The starting design is a 123-residue nanobody modelled against a bacterial VOC family protein, lying across a patch of loops and strands with all three CDRs and part of its framework. All the structures and binding effects described here are computed predictions, not measurements.

Target sequence: MLGGAQPVAFLAITDVERAKAFYGDVLGLRLISDDPFALVFDLAGVSLRLQKLREFLPHSFTSLGWQVDDATAVIVALRARGVEFERYGFIEQDADGLWTAPGGTRVAWFKDPDGNLLSLTQHAAG

Starting nanobody: ELQLVESGGGLVQAGGSLTVSCAASGFTFSIPIIGWSRQAPGKERELVAMIINGVIISYADTVEGRFTISRDNAKNTLYLQMNSLKPEDTAMYYCVAEARIRDGRSSYNEKYWGQGTQVTVSG

Structure prediction before any mutation:
């Protein structure tokens, strides 16, 4: 029943102008609206609602991710815009912060200004 | 300070099964990586199973299909179910975690290791 319905994605933010700068200017998403309860961005045809909260504790798991064709190129562009990618000591990540999973999938992690964990995934060439 | 305590090790026949557990206590800001490492006699430590950022599960090739990592968040307990055990799986099994630590104005990740639990596979 819901398999044909248009989904909406939700994240929490605590500072509207900071979130606009990050999701709009840094990530390049198009702002659709700014209502009293949320910022809404276009996420490849899905509405991304950034709920306006006074406080929240971000999840410890990845909240939103993008599948990309060239993770290295995306990382370079985002770092040039001030994004810092997460590094972990227990996994081997290259100079760009990419971890290659068994099977060849490549993943890098970064956070928005409120600590929501985000990711880039490049699947192995098929 | 995060503490990791393993249990459940022992002697098992080849082809058998065993579950080891890790109780985590002491709160940190977050734990982006938690998992299992093992060290066989005379060998270097090998990461065998990890949960990365709560959602990605990765296994070493040597255990894939035979070992299953799982977590009970209510009990703060990590498990490793080991099936179809081989003599080559004989090792000290360590619970490992990378936890984010806040020190004044900065934060950083730090590695934590348990004391280990011995798994011995005979036959």
């Amino acid at each position: 029943m819901l398999g044909g319905a248009q989904p909406v994605a939700f994240l929490a933010i605590t500072d509207v102008e900071r979130a606009k700068a990050f999701y709009g200017d840094v990530l390049g998403l198009r702002l659709i609206s700014d209502d009293p309860f949320a910022l809404v961005f276009d996420l490849a045809g899905v509405s991304l609602r950034l709920q306006k909260l006074r406080e929240f504790l971000p999840h410890s798991f990845t909240s939103l991710g993008w599948q990309v064709d060239d993770a290295t190129a995306v990382i370079v562009a985002l770092r040039a815009r001030g994004v810092e990618f997460e590094r972990y000591g227990f996994i081997e990540q290259d100079a760009d912060g990419l971890w290659t999973a068994p099977g060849g999938t490549r993943v890098a992690w970064f956070k928005d200004p409120d600590g929501n964990l985000l990711s880039l995934t490049q699947h192995a060439a098929g | 300070e995060l503490q990791l305590v393993e249990s459940g090790g022992g002697l098992v026949q080849a082809g058998g099964s065993l579950t080891v557990s890790c109780a985590a206590s002491g709160f940190t800001f977050s734990i982006p990586i938690i998992g299992w490492s093992r060290q066989a006699p005379g060998k270097e430590r090998e990461l065998v199973a990890m949960i990365i950022n709560g959602v990605i599960i990765s296994y070493a090739d040597t255990v894939e299909g035979r070992f299953t990592i799982s977590r009970d968040n209510a009990k703060n307990t990590l498990y490793l179910q080991m099936n179809s055990l081989k003599p080559e799986d004989t090792a000290m099994y360590y619970c490992v975690a990378e936890a984010r630590i806040r020190d004044g104005r900065s934060s950083y990740n730090e590695k934590y290791w348990g004391q280990g639990t011995q798994v011995t596979v005979s036959g």

Numbering runs sequentially along each chain, not by an antibody scheme, and mutations are always in the binder. The nanobody cups the target loop carrying Y88, F90 and I91, with its P32, I33 and M50 against that loop and its L47, V96 and W113 around F90. CDR2 covers target W99 and W109, while CDR3 hydrogen-bonds to the loop's backbone. Each mutant is made from, and compared with, the best design so far, which I call the template.

P32W/A97V replaces a CDR1 proline resting on target Y88 and a CDR3 alanine that grazes target F90. The pair is predicted to strongly disfavor binding. No reliable pose emerges, so there are no new contacts to read. The added bulk may crowd the loop, but neither mutation can be singled out.

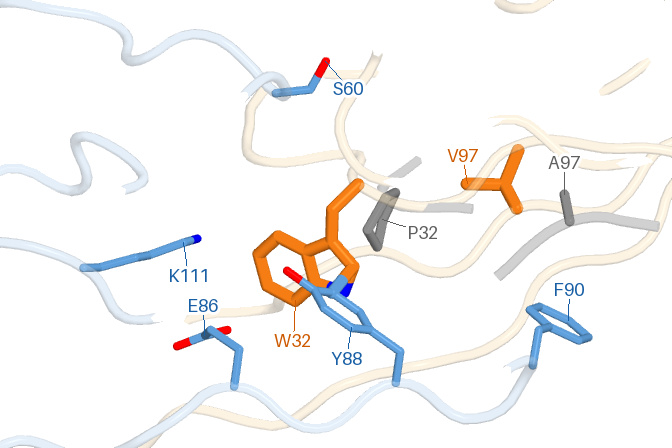
P32W/A97V near target Y88 and F90, with old side chains gray, new ones orange and target residues blue. These views use one predicted model apiece and draw its polar contacts as dashes; the description keeps to bonds found in a majority of the models.

S58T adds a methyl group to a CDR2 serine lying against target W99. Its predicted affinity seems about the same as the template's. The threonine only brushes target P102 and no longer rests on W99, apparently an exchange of little consequence. The template keeps its serine.

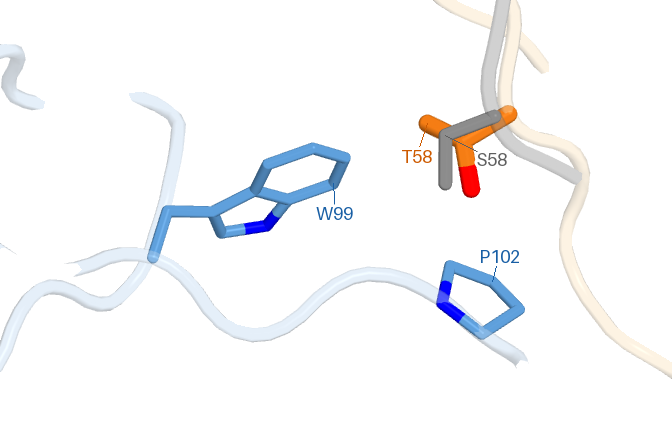
S58T beside target W99 and P102.

P32V/G54W/N109W changes the proline on target Y88, a CDR2 glycine skimming target F61, and a CDR3 asparagine hydrogen-bonded to the backbone of target R87. Here, modelled binding gets far worse. The nanobody finds no convincing placement, perhaps because two new tryptophans are hard to accommodate, though losing the proline or the hydrogen bond could also matter.

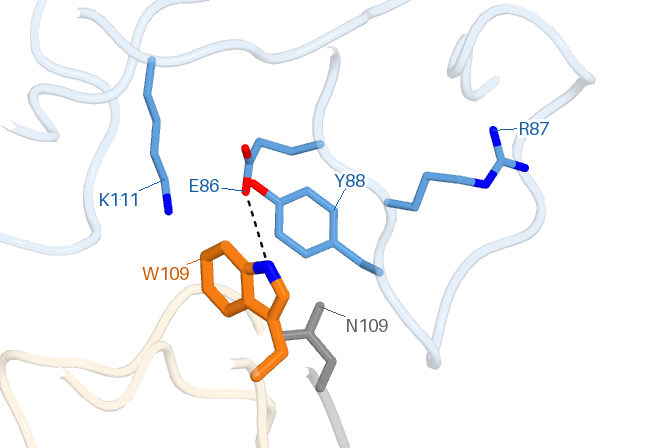
N109W with target E86, R87, Y88 and K111.

V55E/R100E replaces a CDR2 valine in glancing contact with target F61 and T62, and a CDR3 arginine that forms a salt bridge with target E86 but also sits near the positive target K111. Next to the template, this mutant is predicted to bind better. Binder E55 hydrogen-bonds to target T62, W109 and S119, and binder E100 pairs with target K111. Plausibly, one mutation finds polar partners that valine could not use, while the other swaps a salt bridge burdened by repulsion for a more favorable one. Their shares cannot be separated, and both enter the template.

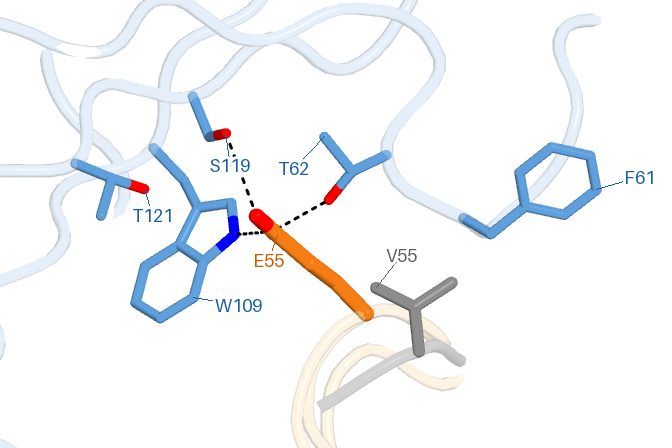
V55E among target F61, T62, W109 and S119.

E98S shortens a CDR3 glutamate that lies on target Y88 and F90 and hydrogen-bonds to the backbone of G89 and F90. This mutation favors binding in the prediction. The serine bonds to the backbone of target Y88 instead and still touches F90. Binder N53 settles against Y88, although it loses a backbone bond to target T62, and binder S30 and M50 give up some packing. A small hydroxyl probably suits this close approach better than a carboxylate, which is costly to strip of water. E98S is carried forward.

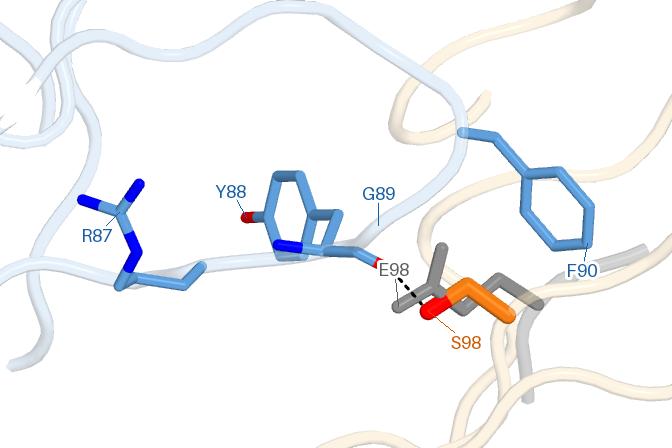
E98S against the target loop from R87 to F90.

Y108R/K111Q alters two CDR3 residues, a tyrosine with no lasting target contact and a lysine lying along target G89 and F90. Compared with the template's, its computed affinity appears about unchanged. Binder Q111 keeps that packing and adds a hydrogen bond to the backbone of target Y88, while binder N109 gains one to target E86. New hydrogen bonds need not pay, since they often just replace bonds to water. Neither mutation is kept.

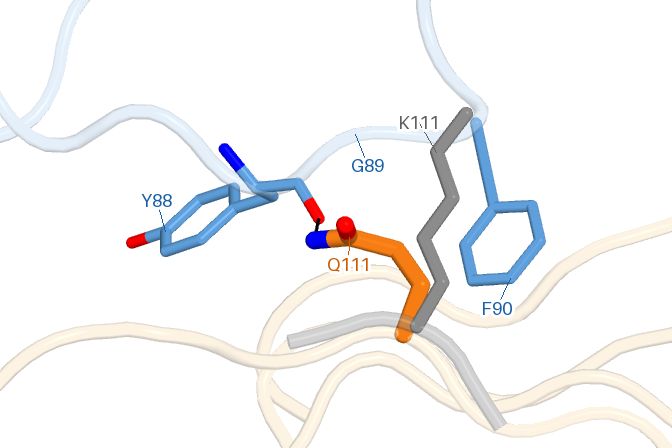
K111Q alongside target Y88, G89 and F90.

M50V/N53R/S107D changes the methionine on target I91, a CDR2 asparagine that hydrogen-bonds to target Y88 and touches L117, and a CDR3 serine with no regular partner. With these three, predicted binding falls sharply. Yet binder V50 reaches target F90 and I91, and R53 keeps the Y88 bond while adding a salt bridge to target E86. Charge may be the trouble: R53 sits near target K111, and binder E100 now lies near target E86, so like charges meet at both places.

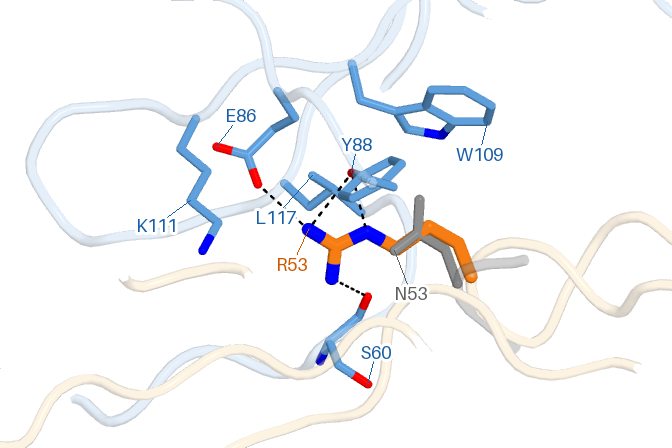
N53R amid target S60, E86, Y88, W109, K111 and L117.

S98I/K111Y/Y112N replaces the serine bonded to the backbone of target Y88, the lysine along target G89 and F90, and a tyrosine just skimming F90. This mutant is expected to bind far worse than the template. Binder I98 lies on Y88 and F90 without the hydrogen bond, Y111 touches only F90, and N112 makes no lasting contact. Hydrophobic bulk seems a poor substitute for a polar partner to this backbone, though the three effects are entangled.

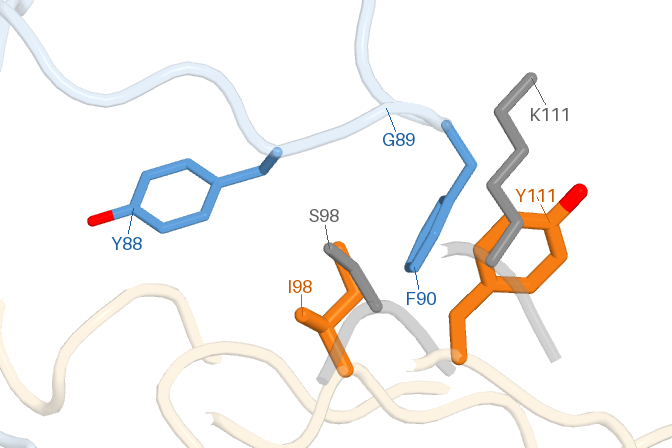
K111Y and S98I with target Y88, G89 and F90.

S98E/K111E puts glutamates in place of that same backbone-bonded serine and the binder lysine on target G89 and F90. The combination disfavors modelled binding. Binder E98 recovers its earlier backbone bonds, and E111 packs much as the lysine did. This agrees with the earlier preference for serine, and two carboxylates beside a largely nonpolar loop may add a further cost.

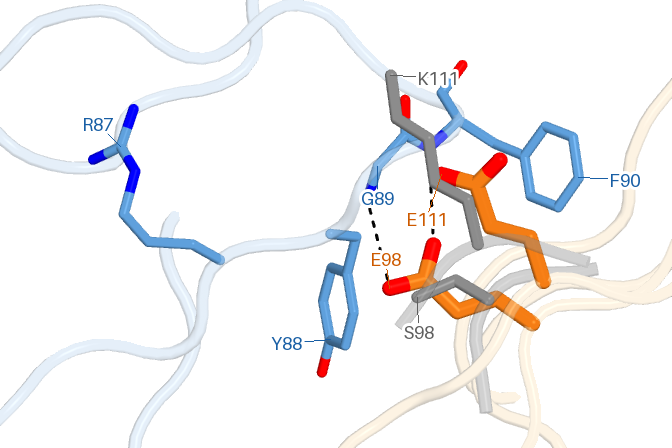
S98E/K111E by the target loop from R87 to F90.

S98I alone exchanges the serine that touches target F90 and bonds to the Y88 backbone. Its predicted affinity comes out far below the template's. The isoleucine still touches F90, but the hydrogen bond is gone, binder N53 and N109 stop packing against target Y88, and binder K111 leaves target G89. This mutation is thus enough for a large loss, probably because its branched, nonpolar side chain both removes the bond and unseats its neighbors.

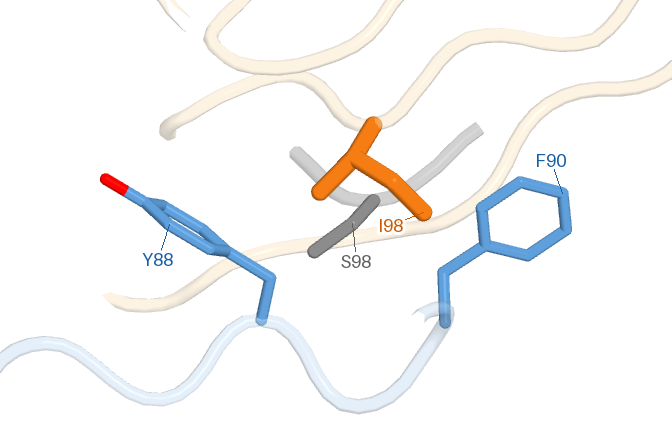
S98I next to target Y88 and F90.

P32M swaps the CDR1 proline on target Y88 for a long, flexible side chain. In this case computed binding gets worse. The methionine keeps Y88 and reaches target S60, but binder M50 comes off target I91. Proline's compact, rigid ring may help seat CDR1, which would also fit the poor results of the mutants carrying tryptophan or valine here.

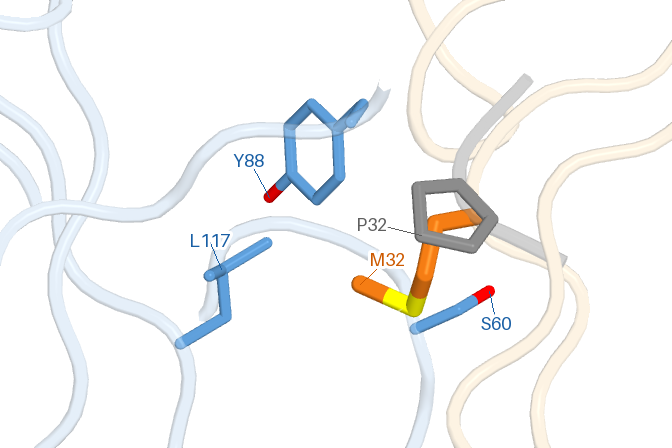
P32M with target S60, Y88 and L117.

I33V/N53S/E100R trims the isoleucine spanning target Y88, F90 and I91, shortens the asparagine bonded to target Y88, and reverses the charge paired with target K111. Beside the template, it is predicted to bind much more weakly. Binder V33 reaches only Y88, S53 bonds to target W109 instead, and R100 again pairs with target E86 while sitting near target K111. Thinner packing and renewed repulsion could both contribute.

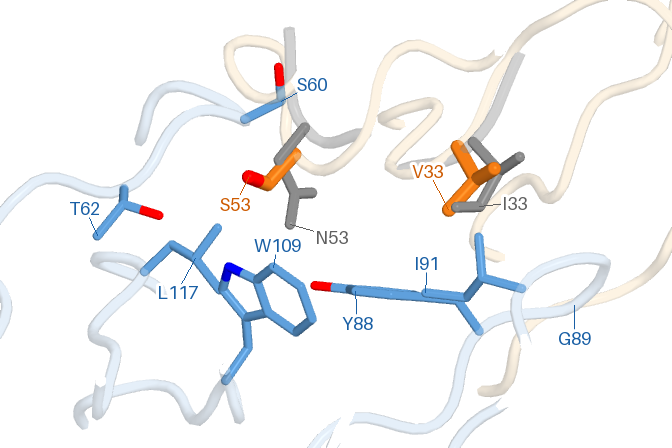
N53S and I33V with target Y88, I91, W109 and L117.

F29E/I34L/E55D changes two CDR1 residues that have no persistent target contact, along with the glutamate hydrogen-bonded to the side chain and backbone of target T62. The set has a roughly neutral influence on predicted binding, and the template stands. The shorter D55 hardly reaches T62. This hints that those bonds are dispensable and that R100E mattered more in the earlier pair, though no mutant isolates either.

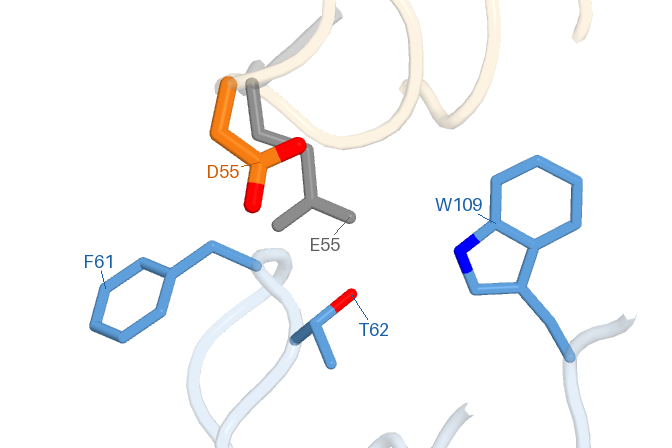
E55D near target F61, T62 and W109.

S58V/S106R/K111Q replaces the serine on target W99, a CDR3 serine without a settled contact, and the binder lysine along target G89 and F90. Its modelled affinity is higher than the template's. Binder V58 spans target W99 and P102, Q111 again bonds to the backbone of target Y88, and N109 bonds to target E86, while R106 finds no stable partner. Since K111Q appeared earlier in a neutral mutant, valine is the tempting explanation, being fully nonpolar where the similarly shaped threonine gave nothing. An indirect effect of R106 remains possible, and all three are carried forward.

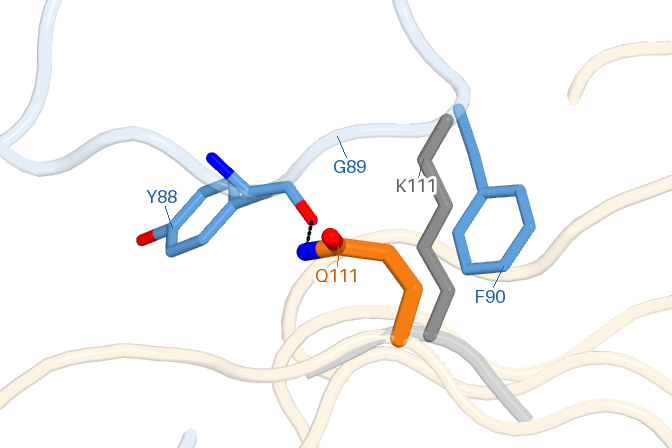
K111Q beside target Y88, G89 and F90.

I33P/N109E replaces the isoleucine across target Y88, F90 and I91, and the asparagine that now bonds to target E86 and the R87 backbone while touching Y88. With this pair, predicted binding gets much worse. No trustworthy pose remains to inspect, but proline could distort CDR1 and strip its packing, and the glutamate could be repelled by target E86.

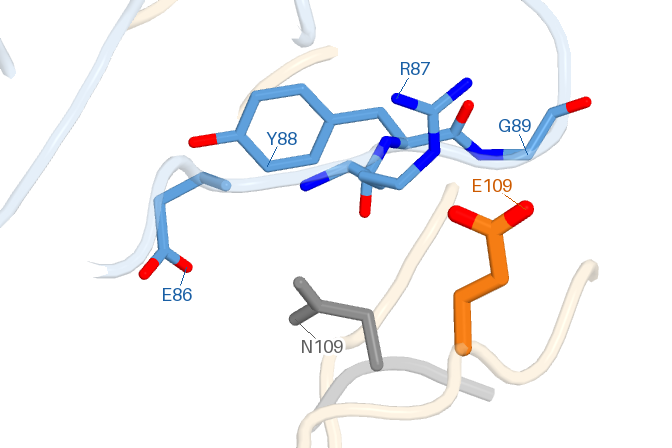
N109E with target E86, R87, Y88 and G89.

The best design overall is therefore V55E/S58V/E98S/R100E/S106R/K111Q. It is predicted to bind far better than the starting nanobody, and its interface is modelled with confidence.

Final nanobody: ELQLVESGGGLVQAGGSLTVSCAASGFTFSIPIIGWSRQAPGKERELVAMIINGEIIVYADTVEGRFTISRDNAKNTLYLQMNSLKPEDTAMYYCVASAEIRDGRRSYNEQYWGQGTQVTVSG

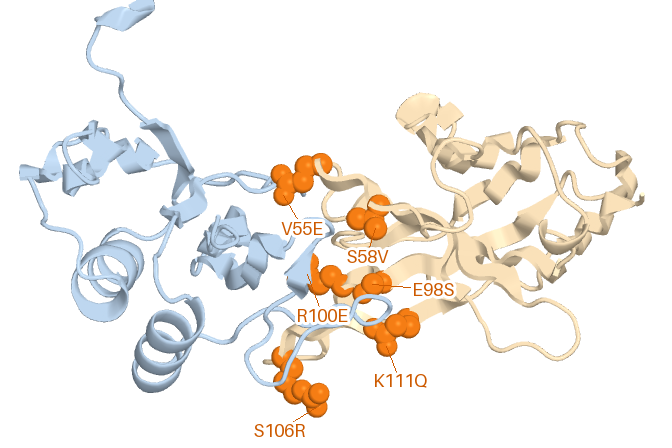
The whole final complex, with the target pale blue, the binder pale orange and side chains that differ from the start as orange spheres.

The predictions favor a binder that wraps target Y88, F90 and I91 in nonpolar side chains, here P32, I33, L47, M50, V96 and W113, and covers the surface around target W99 with aliphatic ones at 52, 56 and 58. They favor uncharged hydrogen-bonding partners along the target loop, most clearly a small serine at binder position 98, with asparagines retained at 53 and 109 and either glutamine or lysine at 111. An acid at binder position 100 appears to suit target K111, while position 55 seems to accept either acid. They argue against bulk or charge at 98 and against replacing the proline at 32. On the less direct evidence of combined mutations, they also discourage shrinking binder I33, placing arginine at 53 or 100 near the target's lysine, and putting a large or acidic side chain at binder position 109.